Nanobody substitutions against a gpW family protein

The nanobody covered a strand, an acidic loop and one face of a helix on its target, a gpW family head-tail joining protein from Rhodopseudomonas. All structures and binding outcomes here came from computation, and none was measured.

Target sequence: MANLIVINGVSVDLDEPCAVVAALKRAEMEITLGGGVIAARFEDHEVSWTAANLSRLQDMIADYERKCAAAQGLRTRYAKRLRFVR

Starting nanobody: QVQLQESGGGLVQAGGSLRLSCAASGSISSFLVMGWYRQAPGKQRELVAHSYRTGTLYYADSVKGRFTISRDNAKNTVYLQMNSLKPEDTAVYYCNALKDGRHERNEEYWGQGTQVTVSS

Predicted complex (target, then binder):
Amino acid sequence: MANLIVINGVSVDLDEPCAVVAALKRAEMEITLGGGVIAARFEDHEVSWTAANLSRLQDMIADYERKCAAAQGLRTRYAKRLRFVR
Amino acid sequence: QVQLQESGGGLVQAGGSLRLSCAASGSISSFLVMGWYRQAPGKQRELVAHSYRTGTLYYADSVKGRFTISRDNAKNTVYLQMNSLKPEDTAVYYCNALKDGRHERNEEYWGQGTQVTVSS
Repeated sequence: MANLIVINGVSVDLDEPCAVVAALKRAEMEITLGGGVIAARFEDHEVSWTAANLSRLQDMIADYERKCAAAQGLRTRYAKRLRFVR
Repeated sequence: QVQLQESGGGLVQAGGSLRLSCAASGSISSFLVMGWYRQAPGKQRELVAHSYRTGTLYYADSVKGRFTISRDNAKNTVYLQMNSLKPEDTAVYYCNALKDGRHERNEEYWGQGTQVTVSS
């Protein structure tokens, strides 16, 4: 069962966090460049972003960036590469 | 700059098949999702199918079991195989892609559309 978010007419699966990041960053760019309101529709609710509350969108982007990294097997806690020490 | 080019549309009898192609001018490995939308006259554009780079697929309920989306990474092309076509499938079909832009501008790309007409 797909759990879609619709952002500015483009649908992405919330279980695909890397695609969610890309769609959210596109929304951020459009607000930054043109102003106005971008709405995102979840299955059970809707949120809207403007220049005035852009920080809420940026927080969501950061959250999904962490989820994207986790899905790719990247662990931020181990950001330094693990090497055999000499 | 990536361009998307659709092909494969046309006129077909109900029950027939068509295969749409969406060729990208660059590597599709940078696209997190590619897929197809369609718009019939007087109706809103609707999502038909998505193919995510992860392998996840999505189909609208109206096309499940009849349409199949696939990727050919070597040819940088996404396909939509449309079987058991119905007059209700008549629309302009648009290819869409969302690029991974972590270190670049995030970009969404649309093709120009290809007409599919299903006669009864």

Numbering is sequential along each chain, with no antibody scheme. The target's strand carried Val10 to Asp13, its loop Asp15 and Glu16, and its helix small side chains such as Ala19 and Ala22, followed by Lys25, Arg26 and Met29. The nanobody's CDR2 lay against the strand and loop, and CDR3 along the helix. Substituted residues are always the nanobody's, and the partners they touch are the target's.

1. Tyr58Leu + Glu108Asp. In the starting design, the first running best, Tyr58 in CDR2 rested on Ala2 and Leu4, and Glu108 in CDR3 made a salt bridge with Arg26. Predicted affinity decreased, and the variant was dropped. It could not be placed reliably on the target; both side chains were shorter and may have lost their reach.

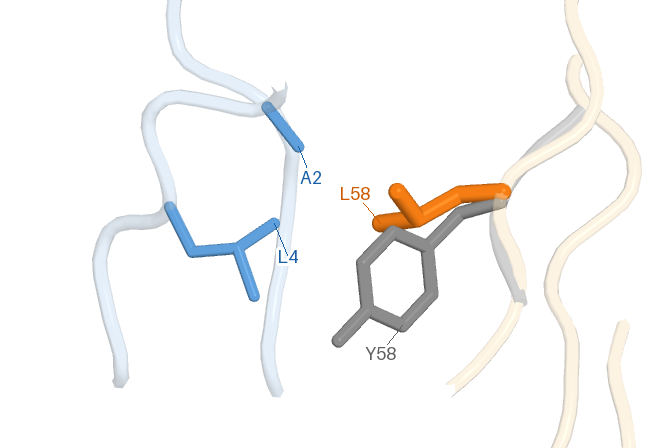
Tyr58Leu laid onto the earlier pose near Ala2 and Leu4, with the old side chain gray, the new one orange and target residues blue. Each close-up shows one of several predicted models, with close polar atoms joined by dashes; a bond that most other predictions lack is treated as absent in the text.

2. Thr56Lys + Glu104Asn. Thr56 in CDR2 hydrogen-bonded to Glu16, while Glu104 in CDR3 had no lasting partner. Against the running best this was modelled as better, and both substitutions were carried forward. Lys56 lay against Asp13 and Glu16 and formed salt bridges with Asp13 and Asp15; Asn104 stayed free. A positive charge plausibly suited this acidic patch, though removing Glu104's negative charge may also have helped.

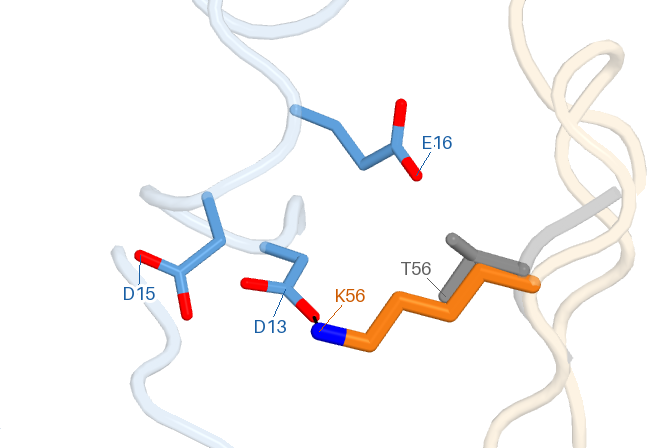
Thr56Lys with the target's Asp13, Asp15 and Glu16.

3. Tyr52Trp + Leu98Ile. Tyr52 in CDR2 hydrogen-bonded to the backbone of Asp13 and nestled against Asp13, Glu16 and Ala19; Leu98 in CDR3 touched Val10. In short, binding was likely much worse, and neither was kept. No dependable pose emerged. Tryptophan is bulkier and lacks tyrosine's hydroxyl, but isoleucine's branching could have contributed too.

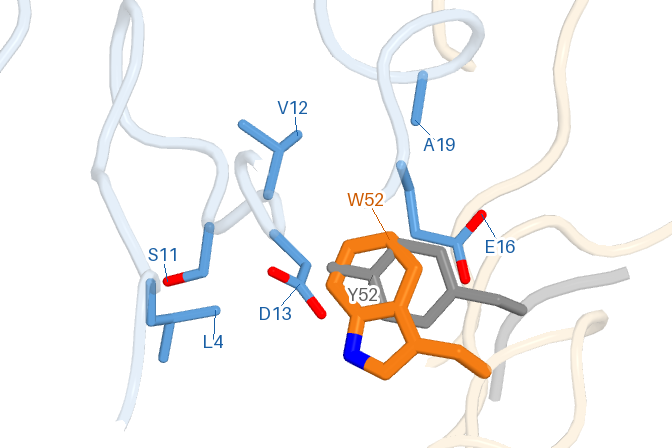
Tyr52Trp with the target's Asp13, Glu16 and Ala19.

4. Arg102Pro + Asn106Gly. Both sat in CDR3, where Arg102 had no persistent contact and Asn106 only grazed Arg26 and Met29. Predicted affinity rose sharply, making this the running best. Gly106 made a backbone-to-backbone hydrogen bond with Ala22, while Pro102 stayed off the target. The nanobody's His103 bonded through its backbone to Lys25, Arg105 settled against Lys25, and Leu98 left Val10 for Ala22, although His50 lost its bond to the Ser11 backbone. Glycine probably let the loop approach the helix, and proline may have stiffened it; their shares were not separable.

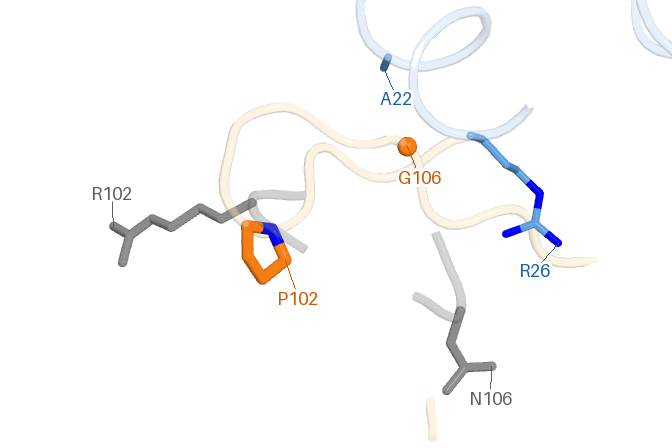
Asn106Gly and Arg102Pro with the target's Ala22 and Arg26, the old binder laid onto the new pose.

5. Tyr52Trp + Asn96Tyr. Tyr52 still held the Asp13 backbone, and Asn96, at the base of CDR3, brushed Val10. The variant was computed to be far worse than the running best and was discarded. It had no trustworthy pose. Recurrence cast suspicion on Trp52, though the larger Tyr96 might also have crowded the strand.

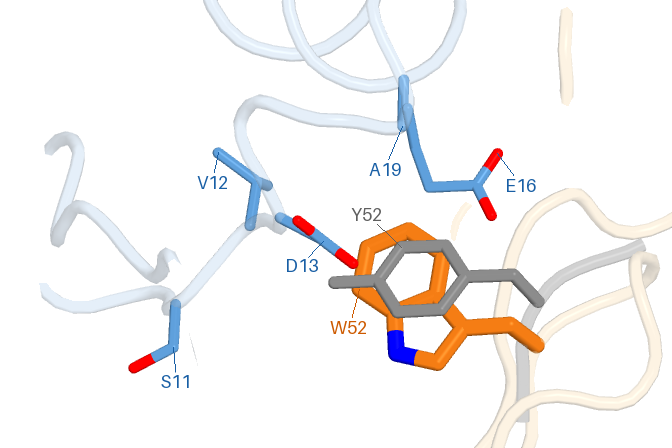
Tyr52Trp beside the target's Ser11, Val12, Asp13, Glu16 and Ala19.

6. Leu98Met + Arg105Gln. In CDR3, Leu98 covered Ala22 and Ala23, and Arg105 lay along Lys25 and Met29. The prediction was essentially no change in binding, so the running best stood. Both new side chains kept those partners, and the nanobody's Gly106 added a backbone hydrogen bond to Arg26. Position 105 apparently supplied packing without needing a charge.

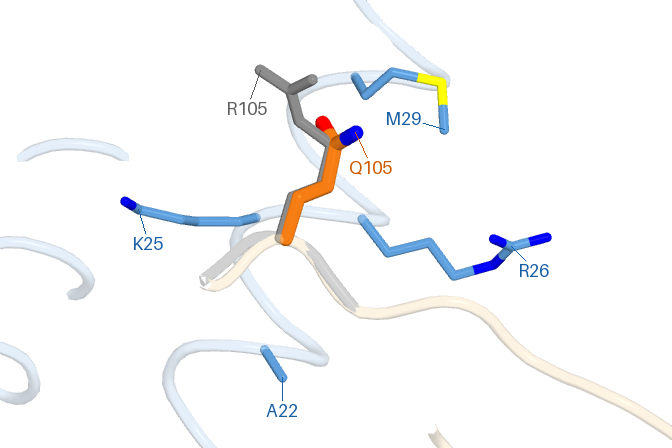
Arg105Gln with the target's Ala22, Lys25, Arg26 and Met29.

7. Leu98Met + Gly106His. Leu98 sat on Ala22 and Ala23, and Gly106 held the Ala22 backbone. Expected affinity fell steeply, and the pair was dropped. Met98 kept its contacts, but His106 found no stable partner. The nanobody's His103 and Arg105 came off the helix, although His50 regained Ser11. With Met98 tolerated in the previous variant, histidine's bulk was the likelier cause.

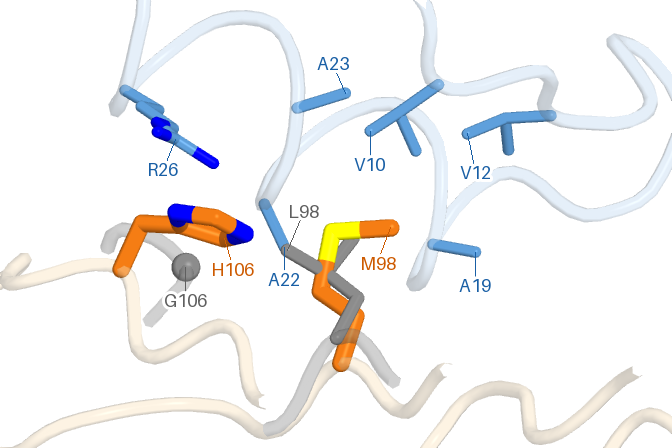
Leu98Met and Gly106His with the target's Ala19, Ala22, Ala23 and Arg26.

8. Leu32Tyr + Arg105Val. Leu32 in CDR1 touched Ala19, and Arg105 touched Lys25 and Met29. Relative to the running best, modelled binding was much worse, and the variant was set aside. Tyr32 spread over Cys18, Ala19 and Ala22, while Val105 reached only Met29. Despite added contacts elsewhere, the nanobody's His103 and Gly106 lost their backbone bonds to the helix. The larger ring may have displaced CDR3.

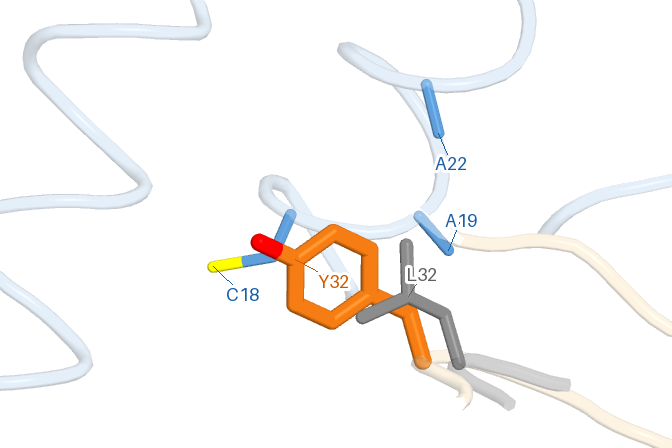
Leu32Tyr with the target's Cys18, Ala19 and Ala22.

9. Thr54Ser + Gly106Ser. Thr54 in CDR2 both hydrogen-bonded to Glu16 and leaned on it; Gly106 bonded to Ala22. The forecast was much poorer binding, and neither was retained. Ser54 kept the bond but lost the packing. Ser106 bonded to the backbones of Ala22 and Arg26, yet the nanobody's His103 and Arg105 let go of Lys25, and Trp110 left Val10. Even a small side chain at 106 may have shifted the loop, though the methyl lost at 54 could also have mattered.

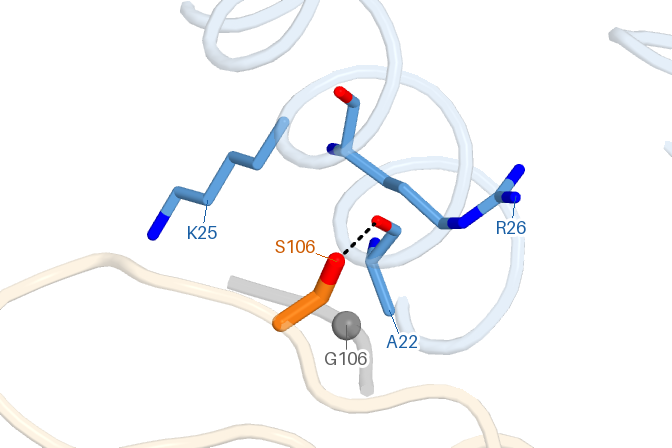
Gly106Ser with the target's Ala22, Lys25 and Arg26.

10. Tyr58Leu + Gly106Asn. Tyr58 covered Ala2 and Leu4, and Gly106 lay against the Ala22 backbone. Predicted affinity dropped markedly, leaving the running best in place. Leu58 traded Leu4 for Asp13, and the restored Asn106 merely skimmed Arg26. The nanobody's His103 and Arg105 again lost Lys25, consistent with a need for glycine, although Leu58 may have shared the blame.

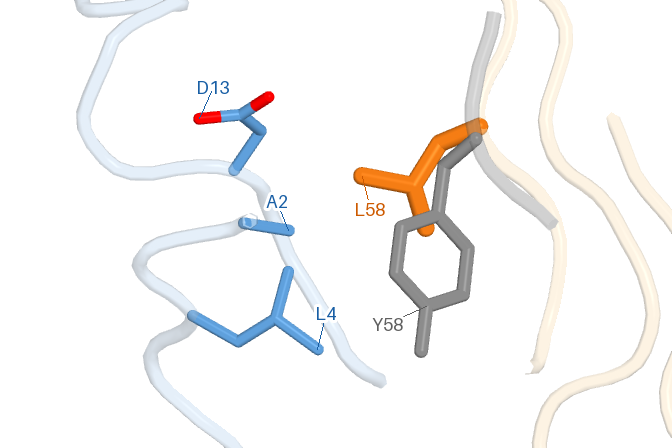
Tyr58Leu with the target's Ala2, Leu4 and Asp13.

11. Tyr52Arg + Gly106His. Tyr52 fitted against Asp13, Glu16 and Ala19, and Gly106 bonded to Ala22. This was computed to bind far more weakly than the running best and was dropped. Its pose was uncertain. Arginine might suit acidic neighbours, but it removed the aromatic ring, and His106 was already suspect.

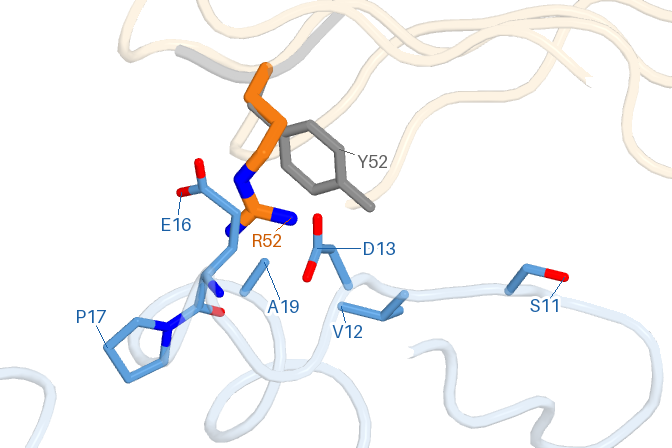
Tyr52Arg laid onto the earlier pose near the target's Asp13, Glu16 and Ala19.

12. Tyr52Phe + Glu108Ser. Tyr52 bonded to the Asp13 backbone, and Glu108 paired with Arg26. Much weaker binding was predicted, so neither went forward. Phe52 preserved the ring's packing but lost the hydrogen bond. Ser108 only glanced Val10 and Arg26, and the nanobody's Trp110 left Val10, while His50 and Gly106 gained bonds to Ser11 and Arg26 respectively. The missing hydroxyl probably mattered, but so might serine's meagre packing.

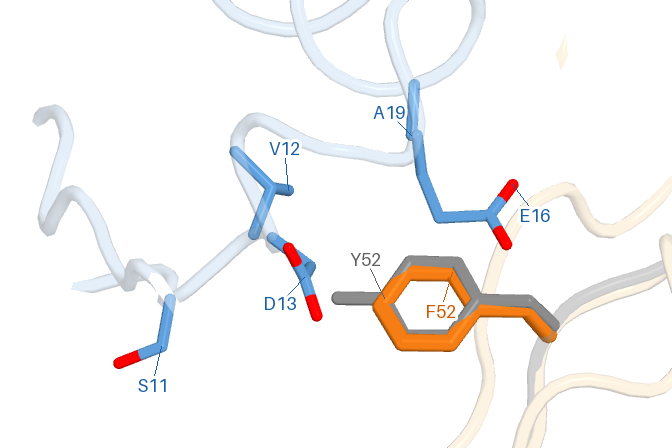
Tyr52Phe with the target's Asp13, Glu16 and Ala19.

13. Arg105Val + Glu108Ile. Arg105 rested on Lys25 and Met29, and Glu108 held its salt bridge with Arg26. Predicted affinity increased, and this became the running best. Val105 kept both partners, while Ile108 gave up Arg26 and covered Val10, which the nanobody's Trp110 vacated. His50 regained the Ser11 backbone, Gly106 bonded to Arg26, and Leu98 exchanged Ala23 for Ala19. Hydrophobic contact and less positive charge beside Lys25 plausibly outweighed the lost salt bridge. Val105's tolerance here also pointed toward Tyr32 as the problem in variant 8.

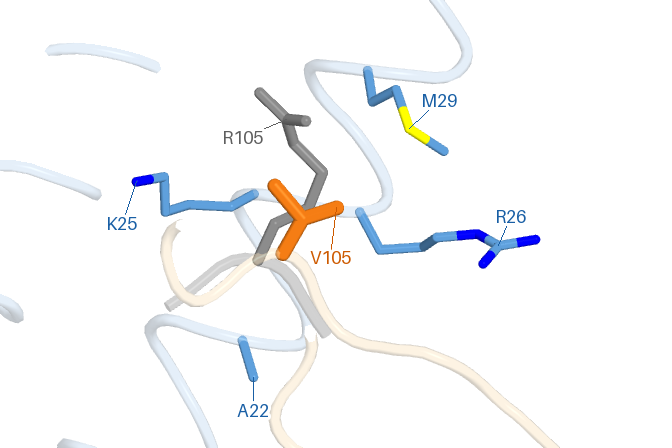
Arg105Val with the target's Ala22, Lys25, Arg26 and Met29.

14. Thr54Lys + Gly106Glu. Thr54 engaged Glu16, and the Gly106 backbone bonded to Ala22 and Arg26. Against the running best, modelled binding was far worse, and the pair was discarded. No reliable complex resulted. Each new charge complemented a nearby target residue, but the long side chains may not have fitted.

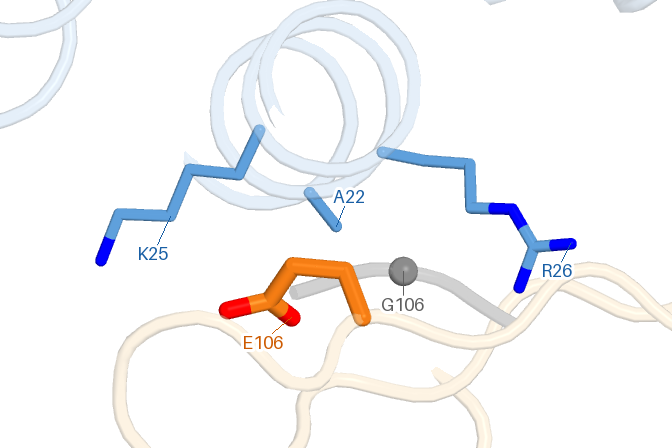
Gly106Glu with the target's Ala22, Lys25 and Arg26.

15. His50Leu + Tyr52His. These CDR2 residues hydrogen-bonded to the strand backbone, His50 at Ser11 and Tyr52 at Asp13. Binding was likely much worse, and the running best remained. The variant could not be positioned with confidence. Leucine's side chain cannot hydrogen-bond and histidine is shorter than tyrosine, so both anchors may have gone.

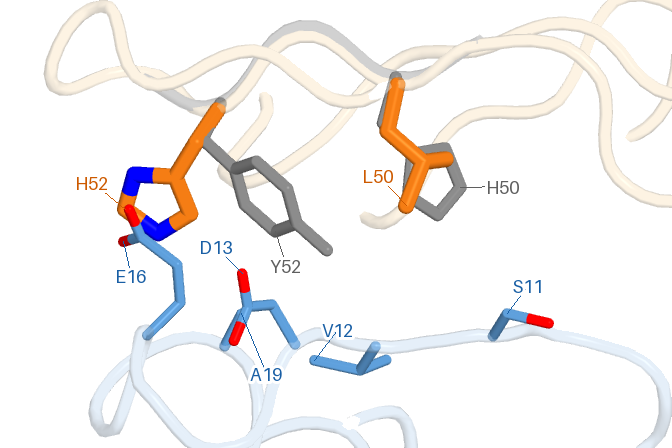
Tyr52His and His50Leu laid onto the earlier pose near the target's Ser11, Asp13 and Glu16.

16. Lys56Leu + Asn104Arg. Lys56 formed a salt bridge with Asp13 and touched Glu16, while Asn104 lightly met Val21, Ala22 and Lys25. Expected affinity decreased greatly, and neither was kept. The pose was unresolved. Leucine removed a complementary charge and arginine put a like charge near Lys25; either could have been responsible.

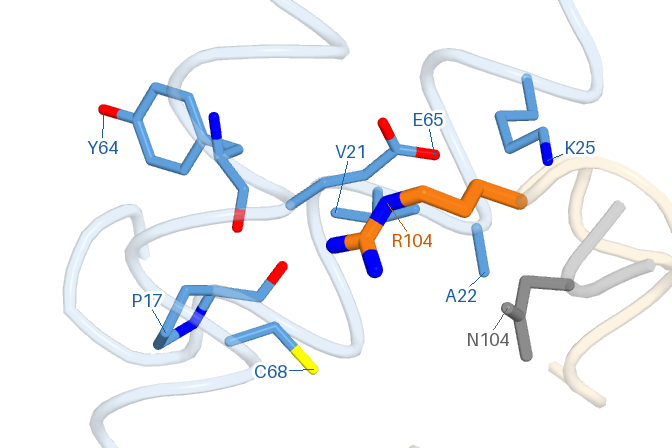
Asn104Arg laid onto the earlier pose near the target's Val21, Ala22 and Lys25.

17. Tyr52Asp + Val105Thr. Tyr52 sat against Asp13, Glu16 and Ala19, and Val105 against Lys25 and Met29. The computed result was far worse than the running best, and the variant was dropped. No credible pose was found. Threonine resembles valine in shape, so the likelier cause was aspartate, which removed the ring and put negative charge beside the target's acids.

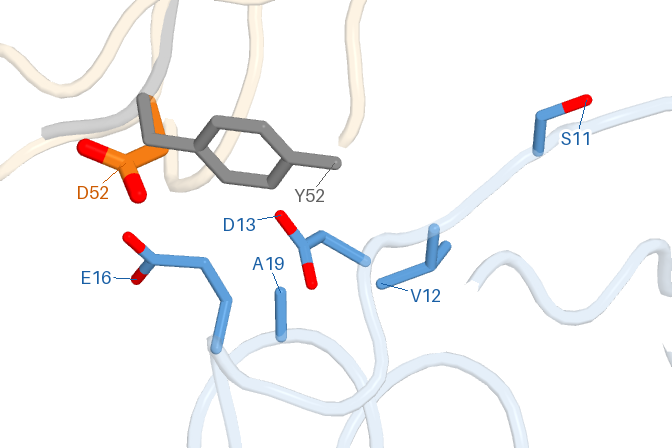
Tyr52Asp laid onto the earlier pose near the target's Asp13, Glu16 and Ala19.

The overall best was variant 13, carrying Thr56Lys + Arg102Pro + Glu104Asn + Arg105Val + Asn106Gly + Glu108Ile. It was predicted to bind far better than the start, with a confidently modelled interface.

Final nanobody: QVQLQESGGGLVQAGGSLRLSCAASGSISSFLVMGWYRQAPGKQRELVAHSYRTGKLYYADSVKGRFTISRDNAKNTVYLQMNSLKPEDTAVYYCNALKDGPHNVGEIYWGQGTQVTVSS

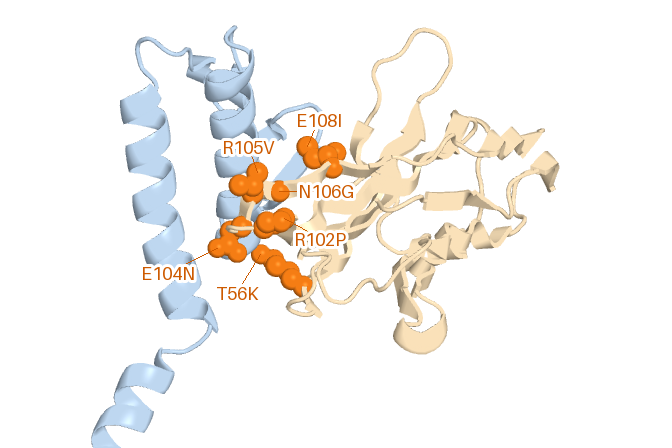
The whole final complex, with the target pale blue, the binder pale orange and side chains differing from the start as orange spheres.

Because substitutions came in pairs, the preferences at single positions are inferences. Along the target's strand and acidic loop, the predictions favored hydrogen bonds to exposed backbone, from the nanobody's Tyr37 and His50 to Ser11 and from Tyr52 to Asp13. They also favored Thr54 against Glu16, a positive Lys56 beside Asp13, and an aromatic Tyr58 over Ala2 and Leu4.

Along the helix, they favored a closely fitting CDR3, with Gly106 and His103 bonding through their backbones and Pro102 possibly steadying the loop. Moderate hydrophobic side chains suited the remaining sites: the nanobody's Leu32 and Leu98 over the alanines, Val105 against Lys25 and Met29, and Ile108 on the strand's Val10. A salt bridge to the target's Arg26 was dispensable. The predictions argued most consistently against replacing Tyr52 or giving position 106 a side chain, and more tentatively against extra bulk at 32 or positive charge near the target's Lys25.